Student: Which surface does this minibinder cover on its target, a TetR family transcriptional regulator from Bacteroidota?

The target sequence is: MKVETKDRILAIGTQIIAQKGYNGIGIQEVLNQVGVPKGSFYHYFKSKEDFGLQVIQKYATDTLNYIESFLTQTQYSPLTRIFNLFSDVQNVYISNNFSEGCLLGNCSNELAGNNYTFSKILEQQFIKMRNIFLICLKEAEEQKEISSGKDLEQLADFIVNSWEGAILRTKVTKDLTPMKSFVAILKTQILI

The 63-residue starting binder is: QDSLDPSFYVIFLFRLIRRLLQIRRLRKKNGGDSGDDDDDDEKLKKAIEWAKIMMEVYFEQRQ

Predicted starting complex, target first:
């Protein structure tokens, strides 16, 4: 199957950004690995910034689809869906030896403080992620799996923020401890 | 660990594809044929195509 040149550039750039960060990537490095001339890059991307934004958007779309694939499984209760998600995603991070973390969290740490365009696109993606959890939490409240009266939007934000924090810390600990601690507290003390 | 470890994103994409295949299988068992089916099938197609691209790029870099 033929692979479009844009998609190859985007794929290689995504891997380099995941390993070295956005500021560590060179356009020439990407082009050398794809095997295309410099004009091909600027045919598809206005700038390095535009390229970085498209990487973030693609990664975020796949992340959203992954989260949705668990949280919309109505054969399971809402809380079971949430804990199935966190159980499955732990296996992803084990398989990568905790080396890369989450590209969205990594880009937020690297770029959002100094670049309004990146902070804007990243916040849009985090809000989309929060909203998927929010829908599931509303179902959990309706089915009485969690007590009524909680601020569910704030709780959904907490889940996303705390999970990203747990991922960040697994790069330090090189084990599941931060993730398991997050899940345990969420299960026994928060989603009750 | 460096050159032989699969990229996080590649591993992640395969798990996404696995999930979408499971959803499609369950949907077919239940006889569903709705607009949600078409949307999920498009997500699956795109995920497979993207995973192939990411895998090809990954192994080309490591040869």
């Amino acid at each position: 199957m033929k692979v479009e040149t844009k998609d190859r550039i985007l794929a290689i750039g995504t891997q380099i950004i995941a390993q070295k960060g956005y500021n560590g990537i060179g356009i020439q490095e990407v082009l050398n690995q794809v095997g295309v001339p410099k004009g091909s890059f600027y045919h598809y991307f206005k700038s390095k910034e535009d390229f970085g934004l498209q990487v973030i958007q693609k990664y975020a779309t796949d992340t959203l689809n992954y989260i949705e694939s668990f949280l919309t499984q109505t054969q399971y209760s809402p809380l079971t869906r949430i804990f199935n998600l966190f159980s499955d995603v732990q296996n992803v991070y084990i398989s990568n030896n905790f080396s890369e973390g989450c590209l969205l969290g990594n880009c937020s740490n690297e770029l959002a403080g100094n670049n309004y365009t990146f902070s804007k696109i990243l916040e849009q993606q985090f809000i989309k992620m929060r909203n998927i959890f929010l829908i599931c939490l509303k179902e959990a409240e309706e089915q009485k799996e969690i007590s009524s009266g909680k601020d569910l939007e704030q709780l959904a934000d907490f889940i996303v923020n705390s999970w990203e924090g747990a991922i960040l810390r697994t790069k330090v600990t090189k084990d599941l401890t931060p993730m398991k601690s997050f899940v345990a507290i969420l299960k026994t003390q928060i989603l009750i | 660990q460096d050159s032989l470890d699969p990229s996080f994103y590649v591993i992640f994409l395969f798990r996404l594809i696995r999930r979408l295949l499971q959803i499609r299988r369950l949907r077919k068992k239940n006889g569903g044929d709705s607009g949600d089916d078409d949307d999920d099938d498009e997500k699956l197609k795109k995920a497979i195509e993207w995973a192939k691209i990411m895998m090809e790029v990954y192994f080309e870099q490591r040869q």

Tutor: It covers a mostly helical surface. Binder helix 1 lies across target residues Tyr59, Tyr66 and Val92, with the acidic Asp62 and Asp88 alongside. Helix 2 covers the target's first helix around Asp7 and Ala11 and also reaches its Glu68. Nothing here is measured in a lab: the structures and the effect of each swap are all computed.

Student: Each variant changes the binder's running best, initially that starting design. What does Arg15Ala/Trp50His do?

Tutor: The pair is predicted to be harmful, so the start stays. In helix 1, alanine gives up Arg15's salt bridge to target Asp88. In helix 2, Trp50 covers target Asp7, Leu10, Ala11 and Lys58, while the smaller histidine keeps only Lys58. Binder Met54 also loses its backbone hydrogen bond to target Gln15. Either swap could be responsible.

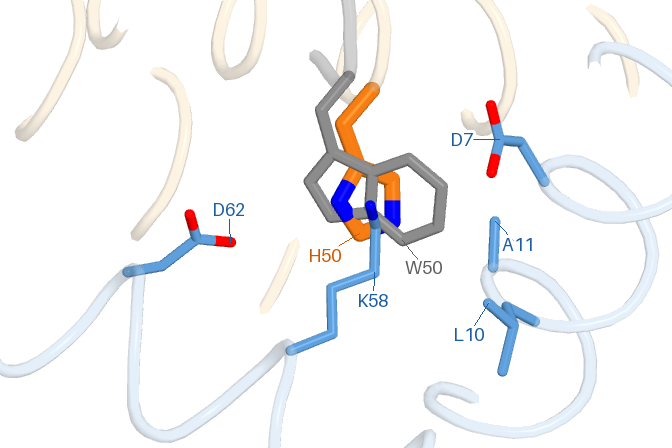
Trp50His is shown with the old side chain gray, the new one orange, and target Asp7, Leu10, Ala11, Lys58 and Asp62 blue. Here and below, any dashes link polar atoms that lie close in one sampled model; the discussion ignores those that don't recur across predictions.

Student: What about Arg19Asn, in helix 1?

Tutor: This swap is predicted to be helpful and gives the new running best. Both side chains rest against target Ser69 and Phe70 and hydrogen-bond to Ser69, arginine to its backbone. Binder Arg18 also gains a salt bridge to target Asp88. A compact, neutral amide may suit this uncharged spot and let the helix settle differently.

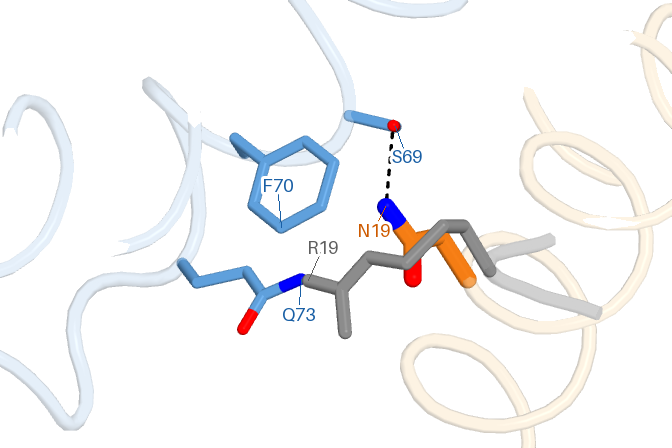
Arg19Asn is shown beside target Ser69, Phe70 and Gln73.

Student: How does Tyr9Asn fare, near the start of that helix?

Tutor: It is predicted to be harmful and is dropped. Asparagine still touches target Thr14 and Tyr59, but loses tyrosine's packing and hydrogen bond with target Asp62. It is probably too short to span the site.

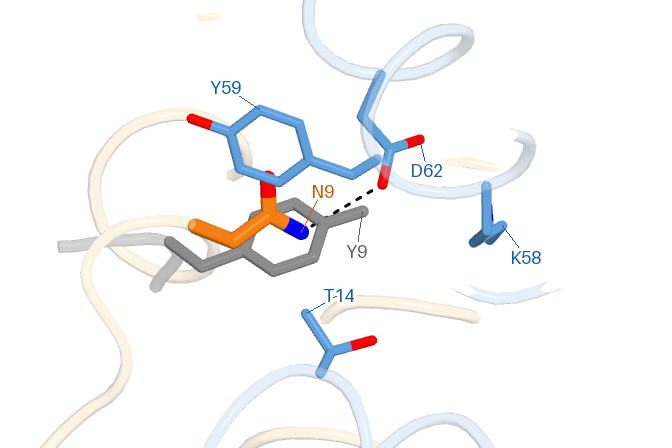
Tyr9Asn appears with target Thr14, Lys58, Tyr59 and Asp62.

Student: And Tyr9Phe/Phe12Trp, both in helix 1?

Tutor: Together they are predicted to be harmful, so neither stays. Lacking the hydroxyl, binder Phe9 loses the bond to target Asp62, though it picks up target Ala18 and Leu103. Binder Trp12 keeps target Tyr66 but trades Asp62 and Thr63 for Val89, Val92 and Tyr93. Binder Ile11 and Ile23 lose packing too. The missing hydroxyl, the added bulk or both may be the cause.

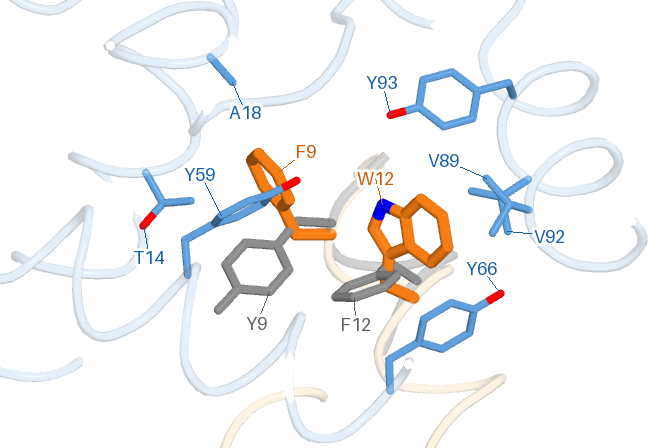
Tyr9Phe/Phe12Trp is shown among target Thr14, Ala18, Tyr59, Tyr66, Val89, Val92 and Tyr93.

Student: What happens with Phe12His?

Tutor: Histidine is predicted to be harmful and is set aside. Phenylalanine lies against target Asp62, Thr63 and Tyr66, whereas histidine meets Tyr66 and Val92. Binder Ile23 also leaves target Ser69. A polar ring may be poorly repaid for shedding water against these largely nonpolar neighbors.

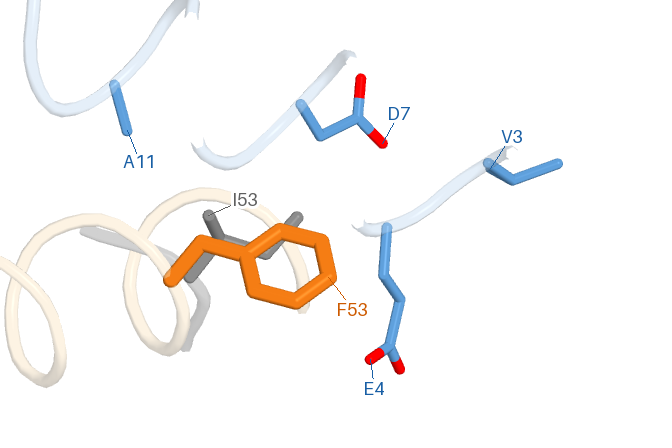
Ile53Phe is shown near target Val3, Glu4, Asp7 and Ala11.

Student: Where does that leave Ile53Phe, in helix 2, a variant that precedes Phe12His and starts from the same running best?

Tutor: It too is predicted to be harmful and is not kept. Isoleucine nestles against target Val3 and Asp7. The ring keeps Asp7 but exchanges Val3 for Glu4, leaving a large hydrophobic group with only acidic partners, which is plausibly a poorer match.

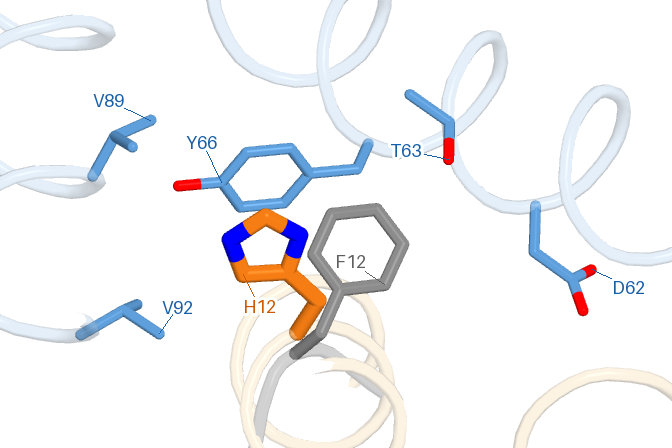
Phe12His appears with target Asp62, Thr63, Tyr66, Val89 and Val92.

Student: What does Phe12Ile do?

Tutor: Isoleucine is predicted to be helpful, and it joins Arg19Asn in the running best. It leaves target Asp62 and Thr63 and sits against Tyr66 and Val92. Binder Tyr9 gains a hydrogen bond to the backbone of target Lys58, and binder Arg15 now touches target Tyr66. Histidine has the same two partners with the opposite outcome, suggesting that this spot prefers a compact hydrophobic side chain.

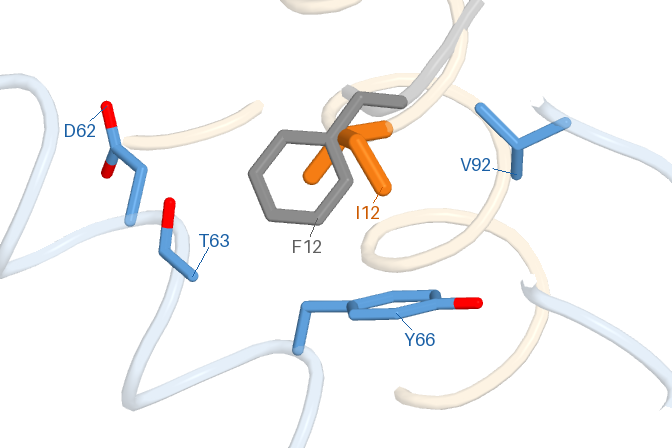
Phe12Ile is drawn with target Asp62, Thr63, Tyr66 and Val92.

Student: How about Phe8Val/Lys46Arg, one swap in each helix?

Tutor: The combination is predicted to be helpful, and both are carried forward. Binder Val8 gives up the ring's contacts with target Tyr59 and Val92, keeps Tyr93 and Glu100, and adds Asn96. Its backbone hydrogen bond to Glu100 survives. Binder position 46 has no lasting target contact with either side chain. The visible change is thus at position 8, but neither swap can take the credit alone.

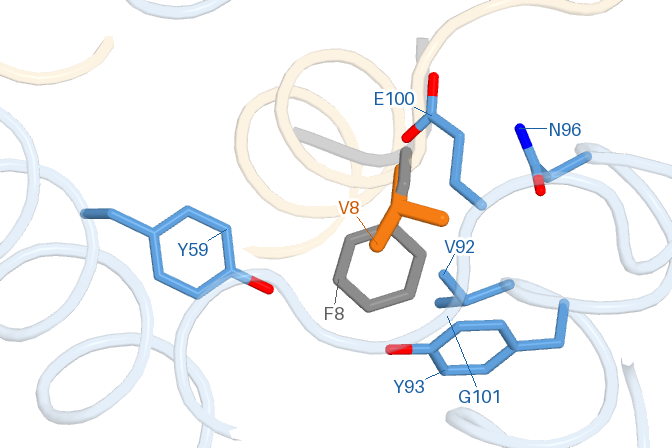
Phe8Val is shown among target Tyr59, Val92, Tyr93, Asn96 and Glu100.

Student: And Met54Ala, in helix 2?

Tutor: That is predicted to be harmful, so methionine stays. Alanine retains the backbone hydrogen bond to target Gln15 but no longer reaches target Ala11. Binder Val57 loses Ala11 as well, and binder Tyr9 loses its bond to target Lys58. Methionine's long nonpolar chain probably fills space between the helices.

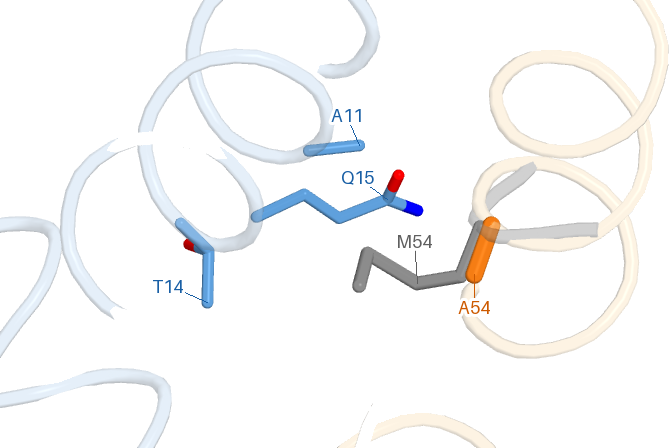
Met54Ala appears beside target Ala11, Thr14 and Gln15.

Student: What about Asp5Pro, in the loop before helix 1?

Tutor: It is predicted to be harmless but no improvement, so it is not adopted. Aspartate only grazes target Asn96 and Asn97, while proline sits more fully against them. That extra contact brings no evident gain.

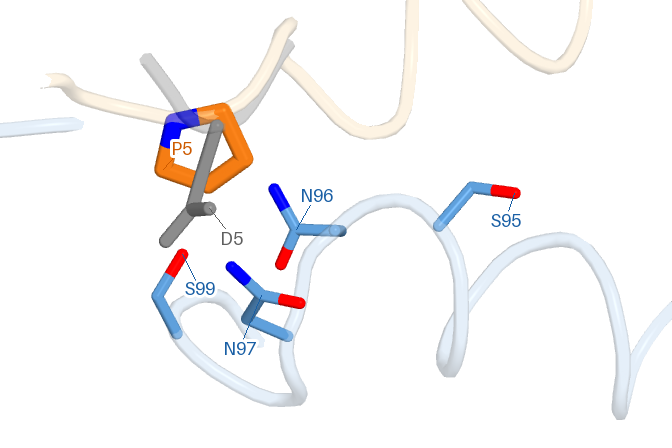
Asp5Pro is shown near target Ser95, Asn96, Asn97 and Ser99.

Student: How does Lys43Leu, in helix 2, turn out?

Tutor: This one is predicted to be severely harmful and is rejected. Lysine lies along target Asn65 and forms a salt bridge with target Glu68. Leucine cannot supply that charge pairing, which may anchor this part of the helix. The variant cannot be placed reliably on the target, so its contacts are unknown.

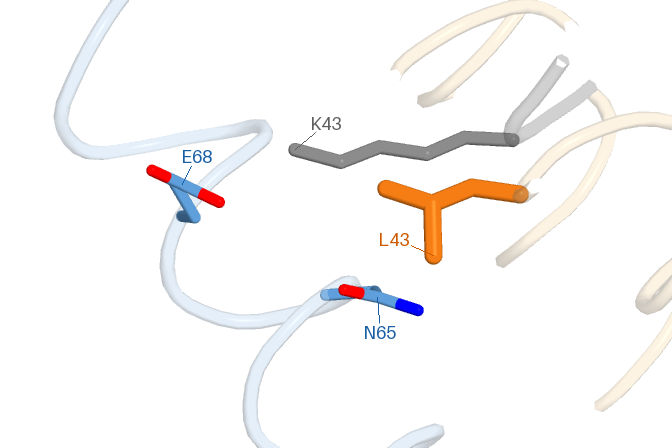
Lys43Leu is drawn with target Asn65 and Glu68.

Student: And Ile23Gln, further along helix 1?

Tutor: The predicted effect is neutral, and the running best stands. Isoleucine touches target Ser69, whereas glutamine merely brushes target Gln73. This peripheral packing seems to contribute little.

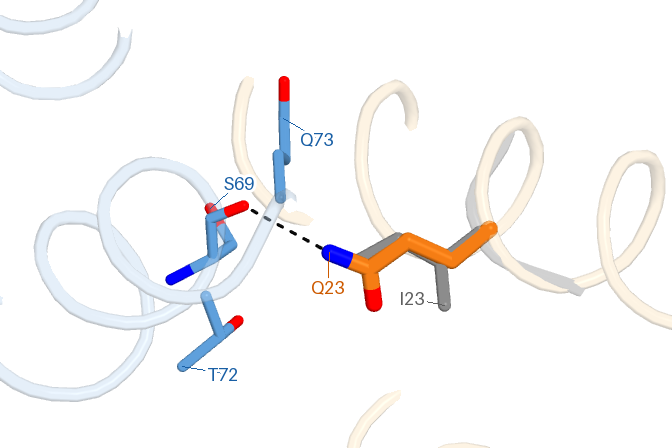
Ile23Gln appears near target Ser69, Thr72 and Gln73.

Student: What does Ile53Lys do?

Tutor: Lysine is predicted to be very harmful, so isoleucine remains. No trustworthy arrangement of the complex emerges. Although target Asp7 might seem to invite a positive charge, isoleucine also covers the nonpolar target Val3. Together with the phenylalanine result, this suggests a need for both hydrophobic character and modest size.

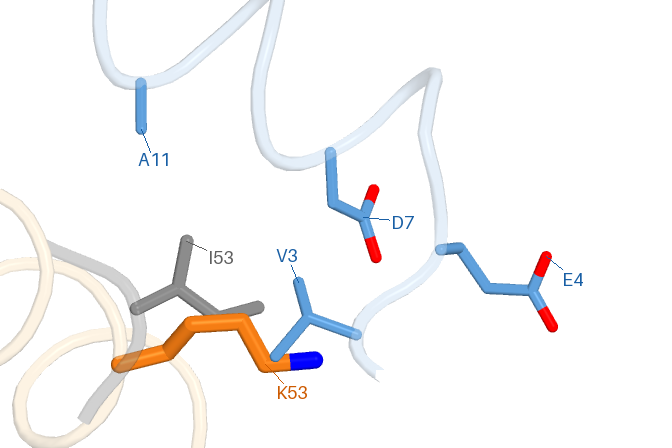
Ile53Lys is laid onto the earlier design's pose, beside target Val3, Glu4, Asp7 and Ala11.

Student: What about Leu4Arg, in the opening loop?

Tutor: It is predicted to be harmless, with no gain to carry forward. Neither side chain engages the target consistently, which probably explains why such different chemistry is tolerated.

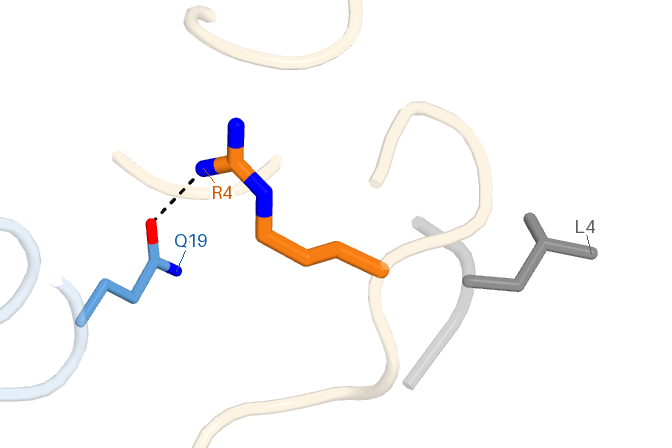
Leu4Arg is shown with target Gln19.

Student: And the pairing Asp5Pro/Trp50His?

Tutor: The prediction is essentially no change, and neither is kept. Binder Pro5 again meets target Asn96 and Asn97. Binder His50 gives up target Asp7, Leu10 and Ala11, keeps Lys58 and hydrogen-bonds to Asp62. Binder Tyr9 and Met54 lose their bonds to target Lys58 and Gln15, respectively. Gains and losses may roughly cancel.

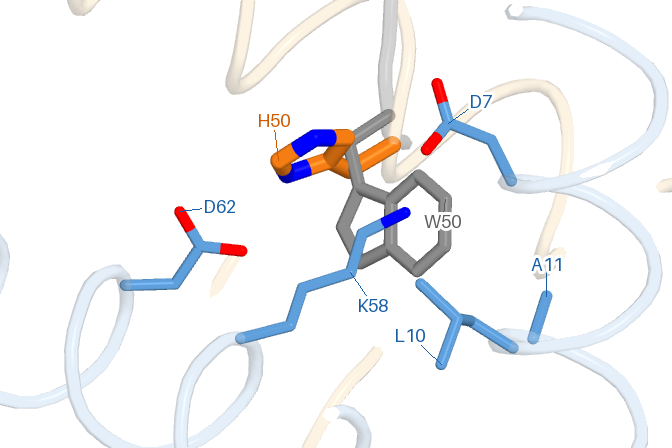
Trp50His appears among target Asp7, Leu10, Ala11, Lys58 and Asp62.

Student: What does Trp50His do alone?

Tutor: By itself it is also predicted to be harmless, and tryptophan stays. Histidine again trades broad packing for a hydrogen bond to target Asp62. This points toward Arg15Ala as the trouble in Arg15Ala/Trp50His, though only tentatively, because that variant has a different background and its histidine lacks this bond.

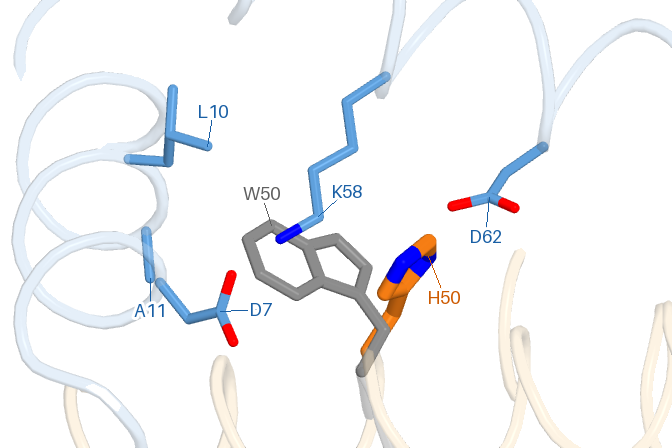
Trp50His is drawn with target Asp7, Leu10, Ala11, Lys58 and Asp62.

Student: How about the neighboring charge reversal, Glu49Lys?

Tutor: It is predicted to be neutral and is left out. Glutamate has no persistent target partner, while lysine forms a salt bridge with target Asp7, and binder Arg46 gains one with target Asp62. However, binder Trp50 slips off target Ala11, and binder Met54 loses its bond to target Gln15. Those losses may offset the new bridges, and water-exposed charge pairs often add little.

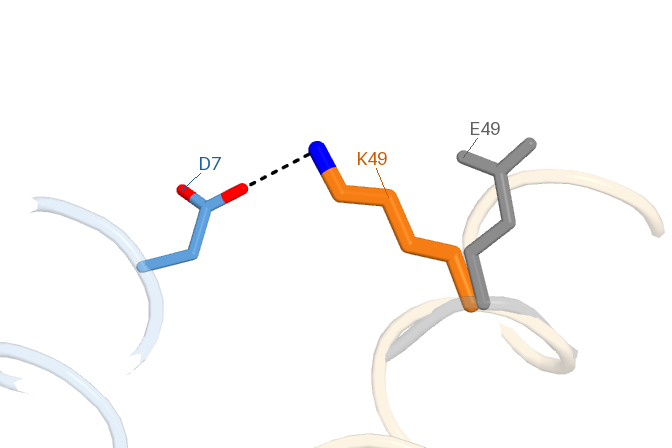
Glu49Lys is shown beside target Asp7.

Student: And Arg18Tyr/Trp50Arg?

Tutor: These swaps are jointly predicted to be harmful, leaving the running best unchanged. In helix 1, tyrosine forfeits the salt bridge to target Asp88 and finds no stable replacement. Binder Arg50 pairs with target Asp62, but abandons Asp7, Leu10 and Ala11 and sits close to the target's positive Lys58. Lost contacts and repulsion could both contribute, and the two swaps cannot be separated.

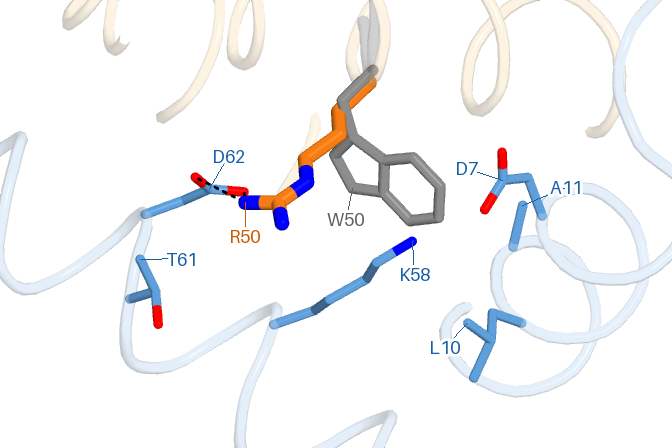
Trp50Arg appears with target Asp7, Leu10, Ala11, Lys58, Thr61 and Asp62.

Student: Which design is best overall?

Tutor: It carries Phe8Val/Phe12Ile/Arg19Asn/Lys46Arg and is predicted to be far better than the start, with a confidently modelled interface.

Its sequence is: QDSLDPSVYVIILFRLIRNLLQIRRLRKKNGGDSGDDDDDDEKLKRAIEWAKIMMEVYFEQRQ

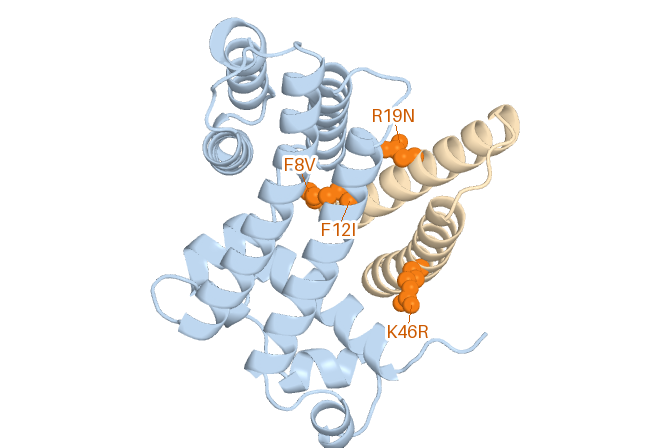
The whole final complex shows the target pale blue, the binder pale orange, and side chains that differ from the start as orange spheres.

Student: So what does this target want from a binder?

Tutor: On helix 1, the predictions favor a compact hydrophobic residue at position 12 against target Tyr66 and Val92, a small amide at 19 beside target Ser69, and tyrosine at 9 reaching target Asp62. Valine at 8 and arginines at 15 and 18, the latter two facing target Asp88, also look favorable, though that evidence comes from paired swaps.

On helix 2, they favor lysine at 43 opposite target Glu68, isoleucine at 53 against target Val3, and methionine at 54 over target Ala11. Binder position 50 accepts tryptophan or histidine in the improved design, and positions 4, 5, 23 and 49 tolerate the swaps tried without benefiting.

Above all, the predictions argue against replacing binder Lys43 with leucine or putting lysine at 53. They also disfavor a polar ring at 12, a bulky ring at 53, and short side chains at 9 or 54.